Scientist: The target is an AsnC family transcriptional regulator from a Chloroflexota bacterium: MRGYVLVGTDVGAARGVTKGLERIETEHCKILSVDTVTGQYDVIVQLEAASLDELGRAITEDVATINGVVSTLTCLVVNLS

The starting antibody Fv is: VH: QVQLVQSGAEVKKPGSSVKVSCKASGGSINSGRISWVRQAPGQGLEWMGWIAANSGDTNYAQKFQGRVIITADESSNTAYMELNSLKSEDTAVYYCAKELFDFPGLGTFTPTGSFDIWGQGTMVTVSS VL: DIVLTQTPLSLPVSLGDQASISCRSSQSLLNRFGNTLLHWYLQKPGQSPKLLIYKVSNRASGVPDRFSGSGSGTDFTLKISRVEAEDLGVYFCSQGGSSPITTFGAGTKLELK

Backbone model:
């Protein structure tokens, strides 16, 4: 399954969080892209995981533990066609 | 049922170092962040820093920056805290604690900076 | 830096009393994502702290419903509706920002009259 994780950071932490997300090497997911963005959230990560449980572990073990992360919001890719 | 078991009490001389271990059982040390918190006798709680064991990333309280080293060994499921250049005011009970990540639903995860699982504490006495 | 001020520092009670403990923050604890990271712990003599309440009002697992938390911004309260013997000890408030991650109040000792 594929998803986008919207990452909120502390003030001034977006660059460091982006670098931390780019360094992720984990068995729980594949990081497809990391982008620093404008808006309410500061960084968007596109990732792919084998299951919802693996996605949850990636977020709690690899994404949300990065220094400067304050909140994450996960948006799963769906096919409505 | 994650449990954190710490190494035994230590008596140290000023100027030396101490390294306290924190072994997890019933779960992986990679799950969330492990913090170290100390408590001097008759005093309150003082946060020292945390580690994300999977990445090795750390964050140290400003007071301890340069004296504390927090590490983790995934193969032994153990975190460590080393405090250097010990002084008598470093006499305290040292706790490791696991951070609670809040999941209120709707795809949101929040690191809370709260600790729902604590080790039993390790008394470190620094005396001349 | 965020300072947490607890009042009272000592709270003598009789069993069955209602108890109320205050924690005031030097700055608002509401972040831009709508979370207020204010927490409460109980530490009994010779024991590790135990999480009671996280994010102002959420009871941690296994915590009885006689414990409740409330407040917003800078002013927070822990209430115990009917004090039992196992509730005696020192109560700490804490805040969980990213840097510093956690600071603690000085504590409030709940003790028998």
């Amino acid at each position: 399954m594929r998803g986008y994780v919207l990452v909120g950071t502390d003030v001034g932490a977006a660059r460091g969080v982006t670098k931390g997300l780019e360094r992720i090497e984990t068995e729980h997911c594949k990081i497809l892209s990391v982008d620093t963005v404008t808006g309410q959230y500061d960084v968007i990560v596109q990732l792919e995981a084998a299951s919802l449980d693996e996605l949850g572990r990636a977020i709690t073990e690899d994404v949300a533990t990065i220094n400067g992360v304050v909140s994450t919001l996960t948006c799963l890719v769906v096919n409505l066609s | 049922q994650v449990q954190l078991v710490q190494s035994g009490a230590e008596v140290k001389k000023p100027g030396s170092s101490v390294k306290v271990s924190c072994k997890a059982s019933g779960g992986s040390i990679n799950s969330g962040r492990i913090s170290w918190v100390r408590q001097a006798p008759g005093q309150g709680l003082e946060w020292m820093g945390w580690i994300a064991a999977n990445s090795g990333d750390t964050n140290y309280a400003q007071k301890f920056q340069g004296r504390v080293i927090i590490t983790a060994d995934e193969s032994s499921n153990t975190a460590y805290m080393e405090l250097n250049s010990l002084k008598s005011e470093d006499t305290a009970v040292y706790y490791c604690a696991k951070e609670l990540f809040d999941f209120p639903g709707l795809g949101t995860f929040t690191p809370t900076g709260s600790f729902d699982i604590w080790g039993q504490g390790t008394m470190v006495t620094v005396s001349s | 830096d965020i300072v947490l001020t607890q009042t009272p520092l000592s709270l003598p009670v009789s069993l069955g009393d209602q108890a109320s403990i205050s924690c005031r923050s030097s700055q608002s604890l509401l972040n831009r994502f709508g979370n207020t990271l204010l927490h409460w712990y109980l530490q009994k003599p010779g024991q590790s702290p135990k999480l009671l309440i996280y994010k102002v009002s959420n009871r941690a697992s296994g915590v009885p419903d006689r414990f409740s938390g409330s407040g917003s911004g800078t002013d927070f309260t822990l209430k115990i509706s009917r004090v039992e013997a196992e509730d005696l000890g020192v109560y700490f408030c804490s805040q969980g920002g990213s840097s510093p991650i956690t600071t603690f109040g000085a504590g409030t000792k709940l003790e028998l009259k």

Colleague: All structures here are modeled, so every effect on binding is a prediction, not a measurement.

Scientist: Numbering each chain sequentially, with H: for heavy, L: for light and no prefix for the target, what do H:N30H, H:N54F and H:P111M do?

Colleague: That candidate ranks far worse. H:M111 in CDR-H3 reaches V70, but H:H30 gives up packing on E61, and H:F54 cannot keep the hydrogen bond to D62. Those acidic helix residues may suit small polar partners better than rings.

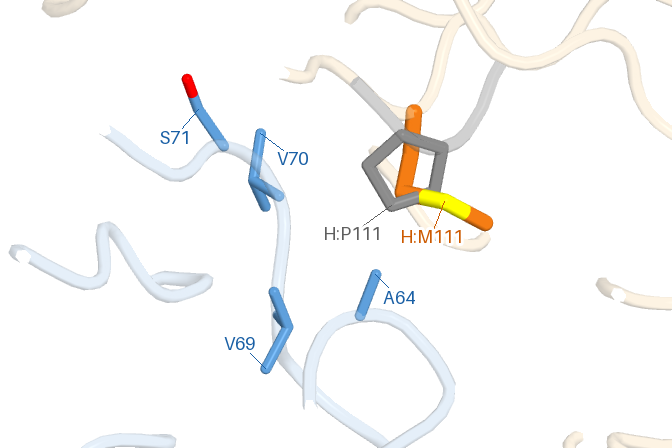
H:P111M near A64 and V70, with the old side chain gray, the new one orange and target residues blue. These views use one predicted model apiece and draw its polar contacts as dashes; the text follows the consensus of the predictions, so the two can differ.

Scientist: What about H:F101L with L:V56A?

Colleague: Predicted binding is essentially unchanged, so the starting design remains the incumbent. In CDR-H3, leucine keeps phenylalanine's packing on T60 and A64 but loses T65, suggesting the ring is dispensable. L:56 has no stable target contact either way.

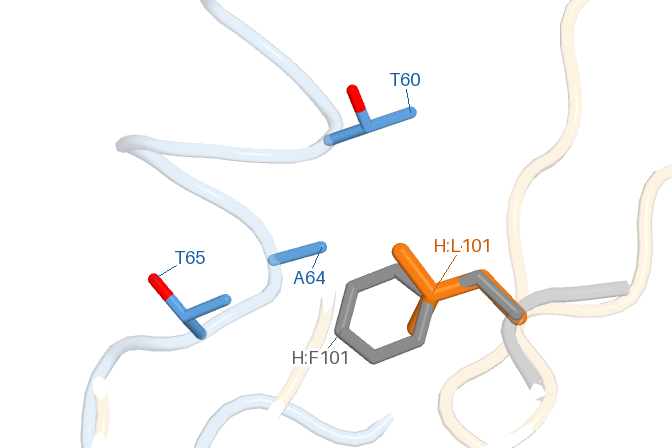
H:F101L beside T60, A64 and T65.

Scientist: And H:F109D, also in CDR-H3?

Colleague: It ranks about the same and is not kept. Aspartate retains the I59 packing and the backbone hydrogen bond with T72, while H:F103 takes over on T60. A main-chain bond needs no particular side chain, which may explain the tolerance.

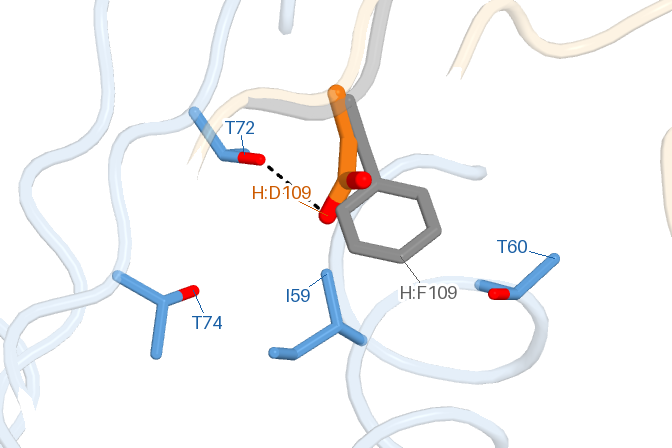
H:F109D with I59, T60 and T72.

Scientist: How do H:N59F and L:R32K fare?

Colleague: They leave the ranking about level, and the incumbent stays. H:F59 in CDR-H2 loses asparagine's hydrogen bond to N67. In CDR-L1, lysine drops arginine's bond to the Q40 backbone but keeps the T9 backbone bond and D42 salt bridge, so positive charge may be what counts.

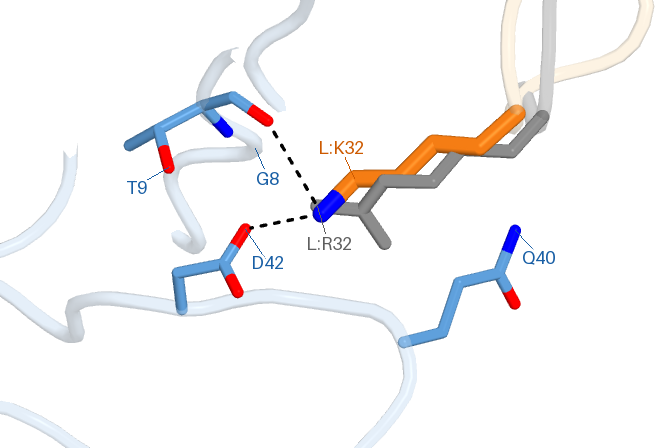
L:R32K near T9, Q40 and D42.

Scientist: What does H:F109V do?

Colleague: It gives a better predicted binder, the new incumbent. Valine holds I59 and the T72 backbone, leaving T60 to H:F103. Aspartate did likewise, so contacts alone don't explain the gain. Plausibly, a compact, nonpolar, beta-branched residue better suits lying against isoleucine while pairing with a strand.

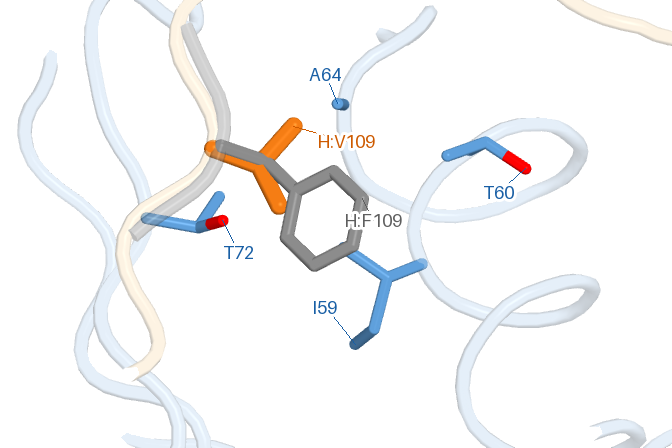
H:F109V among I59, T60 and T72.

Scientist: Suppose we combine H:F101G and H:F103S?

Colleague: The pair is predicted to destabilize the complex. Both phenylalanines packed on T60, and H:F101 also covered A64 and T65, whereas neither replacement holds a contact. New hydrogen bonds elsewhere, to I66, N67 and T72, apparently cannot compensate for uncovering the helix.

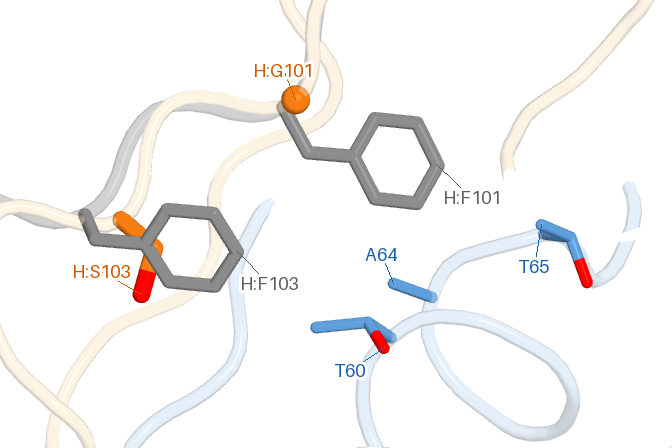
H:F101G and H:F103S by T60, A64 and T65.

Scientist: What about H:G32F, H:F101W, L:G97A and L:S99R?

Colleague: This candidate is a much poorer predicted binder. Tryptophan keeps the contacts at H:101, and the CDR-L3 positions remain peripheral. However, H:F32 loses glycine's backbone bond with T60, and H:P111 leaves A64. Added bulk may keep CDR-H1 from approaching closely, though no substitution is isolated.

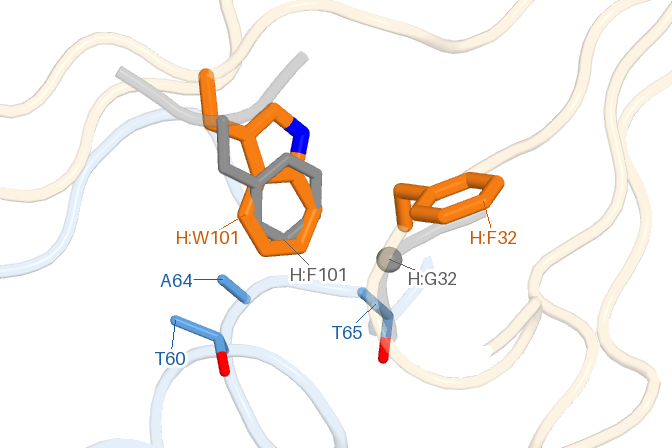
H:F101W and H:G32F with T60, A64 and T65.

Scientist: And H:F101L together with H:T110E?

Colleague: They are predicted to stabilize the complex, and both carry forward. Leucine packs only on T60. Threonine merely grazed V70 and S71, but the longer glutamate packs on S71 and hydrogen-bonds to it, while L:N31 gains V70. H:F101L was in a neutral pair earlier, so glutamate is the likelier contributor.

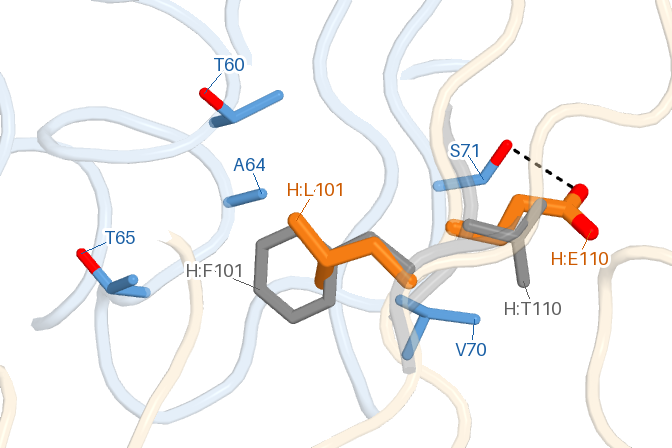
H:F101L and H:T110E with T60, V70 and S71.

Scientist: How about H:L101I, H:V109A, L:N31Q and L:R32H?

Colleague: Together they rank far worse. Packing on T60, I59 and V70 fades at the first three positions, respectively, and H:E110 loses its S71 bond. Histidine, shorter than arginine and mostly uncharged, keeps neither the D42 salt bridge nor the T9 and Q40 backbone bonds. Any of these losses could contribute.

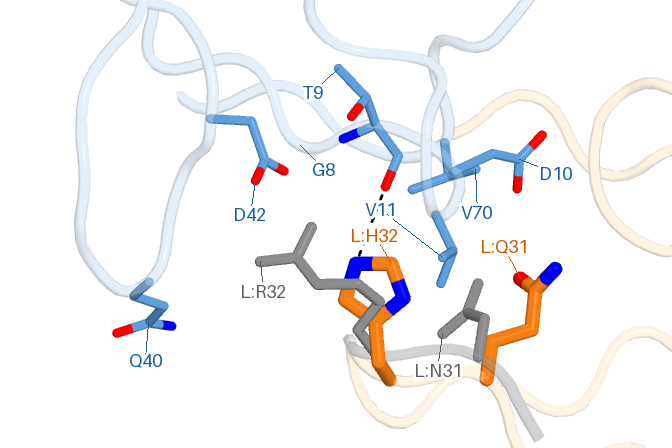
L:R32H and L:N31Q near T9, Q40, D42 and V70.

Scientist: What happens with H:A52E, H:N54D and L:R32N?

Colleague: The candidate is predicted to bind far worse, and its placement is too uncertain to read contacts. H:A52 lay near T65 and H:N54 bonded D62, so two new acids in CDR-H2 might repel that aspartate. L:N32 also lacks the charge that paired with D42.

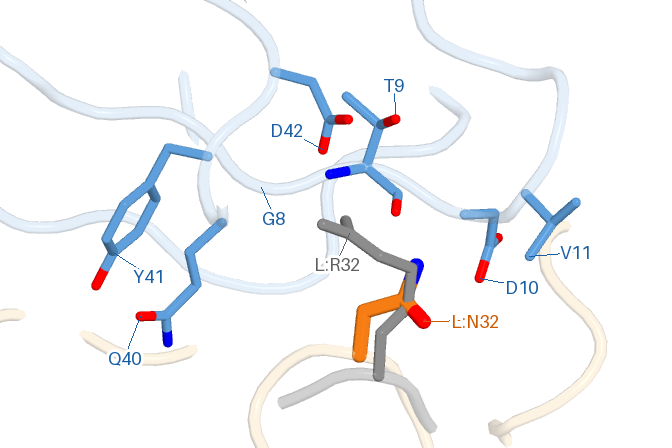
L:R32N laid onto the earlier design's pose, near T9, Q40 and D42.

Scientist: And H:G107T with H:T108H, in CDR-H3?

Colleague: That pair ranks worse. The backbone bond from H:107 to T74 survives, and histidine packs on L73, which threonine only brushed, but L:N31 leaves V70. The contacts don't clearly explain the decline; replacing glycine might strain the loop.

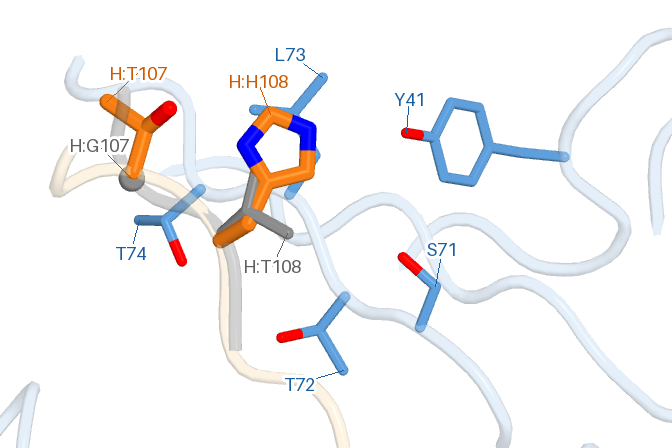
H:G107T and H:T108H along L73 and T74.

Scientist: What about H:N54S, L:V56A, L:S99T and L:P100S?

Colleague: This set is predicted to bind better and becomes the incumbent. Serine's small hydroxyl preserves asparagine's hydrogen bond to D62. L:A56 stays off the target, L:T99 skims D10 and N67, and L:S100 loses proline's faint N67 contact. Nothing there clearly accounts for the gain.

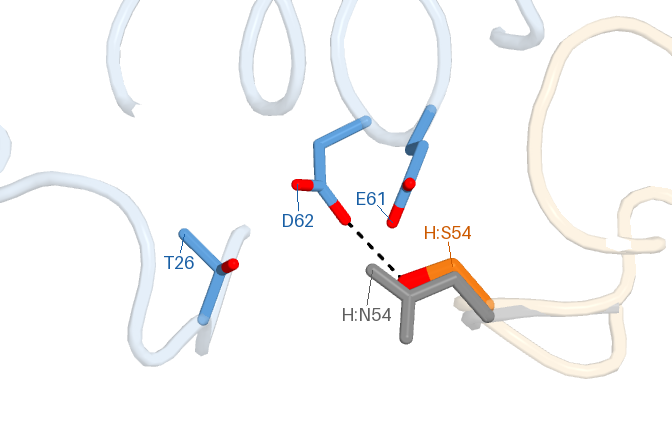
H:N54S beside E61 and D62.

Scientist: How do H:S28D, H:R33A, H:G107K and H:P111L turn out?

Colleague: They make a far poorer predicted binder, with no reliable docking arrangement. Going by the incumbent, the aspartate would sit near acidic E61, alanine would shed arginine's packing on T65, and the other two could reshape CDR-H3 at T74 and V70.

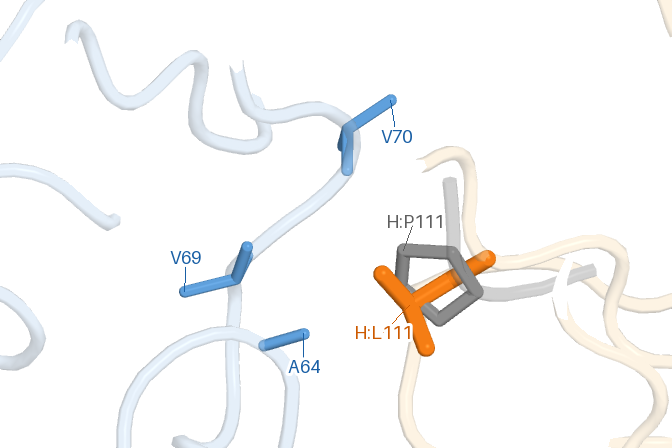
H:P111L with A64, V69 and V70.

Scientist: And L:G97L alone?

Colleague: The ranking hardly moves, so glycine stays. It had no lasting target contact, and leucine only grazes D10. This CDR-L3 position seems to have room but little to grip.

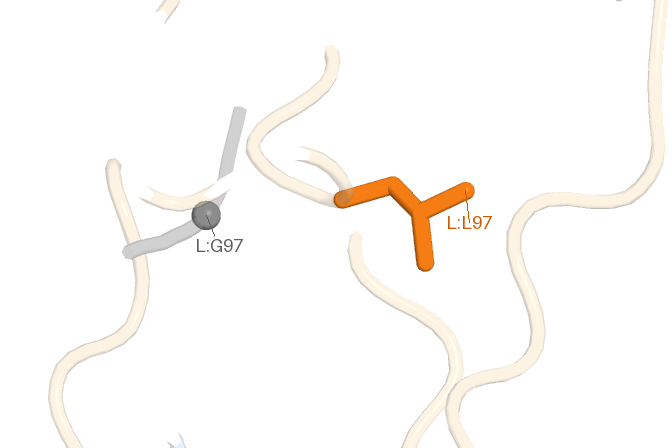
L:G97L, with the old binder laid onto the new pose and no target residue close enough to draw.

Scientist: What follows from H:G32L, H:E110M, H:P111I and L:R32N?

Colleague: They are predicted to destabilize the complex greatly. Isoleucine extends proline's V70 contact to A64 and V69, but H:L32 loses the T60 backbone bond, and methionine packs on S71 without hydrogen-bonding. L:N32 keeps only a main-chain bond to Q40, forfeiting T9 and D42. Extra packing seems a poor trade for these polar anchors.

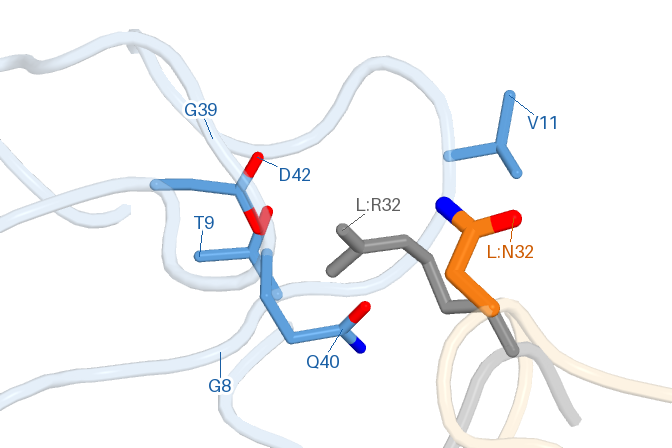
L:R32N near T9, Q40 and D42.

Scientist: What about H:R33K, H:F103S and L:L37M?

Colleague: That candidate ranks better and replaces the incumbent. Lysine packs on T65 as arginine did, H:S103 releases T60, and L:37 remains out of contact. H:P111 adds V69, though the cause of the gain is unclear. H:F103S may be tolerable here because H:L101 still covers T60, which H:G101 did not.

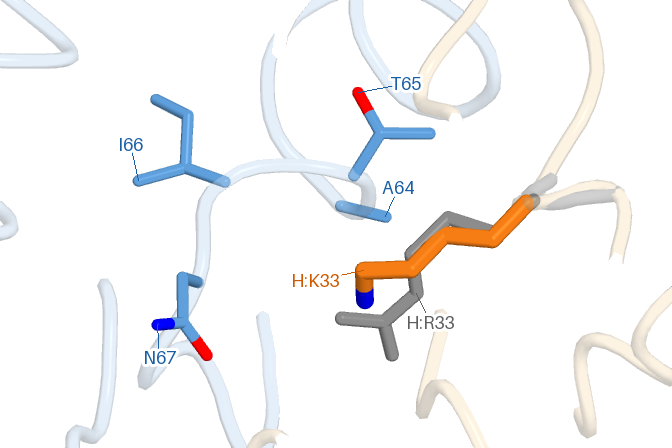
H:R33K next to T65 and N67.

Scientist: And H:P111R, L:N31P and L:S100R?

Colleague: They are predicted to bind much worse. H:R111 exchanges proline's packing on V69 and V70 for bonds to their backbones, L:P31 leaves V70, and L:R100 only brushes D10. Hydrogen bonds to E61, D62 and S71 also break, despite a new one to the E61 backbone. Uncovering the valines may unsettle the wider interface.

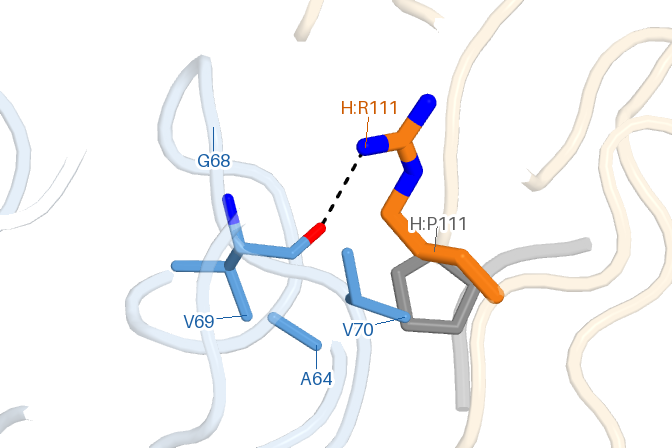
H:P111R beside V69 and V70.

Scientist: Which design is best overall?

Colleague: The one carrying H:R33K, H:N54S, H:F101L, H:F103S, H:F109V, H:T110E, L:L37M, L:V56A, L:S99T and L:P100S. It ranks far better than the start, with a confidently modeled interface: VH: QVQLVQSGAEVKKPGSSVKVSCKASGGSINSGKISWVRQAPGQGLEWMGWIAASSGDTNYAQKFQGRVIITADESSNTAYMELNSLKSEDTAVYYCAKELLDSPGLGTVEPTGSFDIWGQGTMVTVSS VL: DIVLTQTPLSLPVSLGDQASISCRSSQSLLNRFGNTMLHWYLQKPGQSPKLLIYKASNRASGVPDRFSGSGSGTDFTLKISRVEAEDLGVYFCSQGGSTSITTFGAGTKLELK

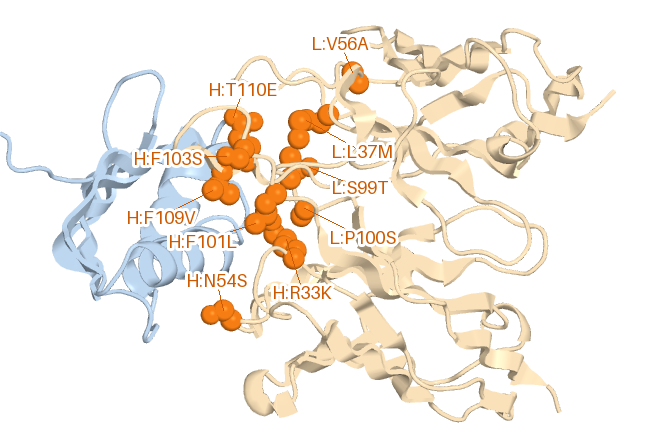
The whole final complex, with the target pale blue, the binder pale orange and side chains that differ from the start as orange spheres.

Scientist: So what does this target want from a binder?

Colleague: The predictions favor a CDR-H3 that pairs with the target strand, through the backbones of H:G107 at T74 and H:V109 at T72. They favor compact valine against I59, glutamate at H:110 bonding S71, and proline at H:111 over V69 and V70.

Along the helix, they favor H:G32 and a hydrophobic H:101 at T60, a long basic H:33 on T65, and small, neutral hydrogen-bonders at H:30 and H:54 facing E61 and D62. On the light chain, L:32 is best kept long and positive for D42, with L:N31 on V70. The aromatics H:W50, on N67, and L:F33, across G8, Q40, Y41, V70 and S71, persist but were never varied.

The predictions disfavor bulk at H:32, acids near E61 and D62, stripping both H:101 and H:103, replacing H:G107 or H:P111, and neutralizing L:32. Those warnings come from combined substitutions, so each is an inference.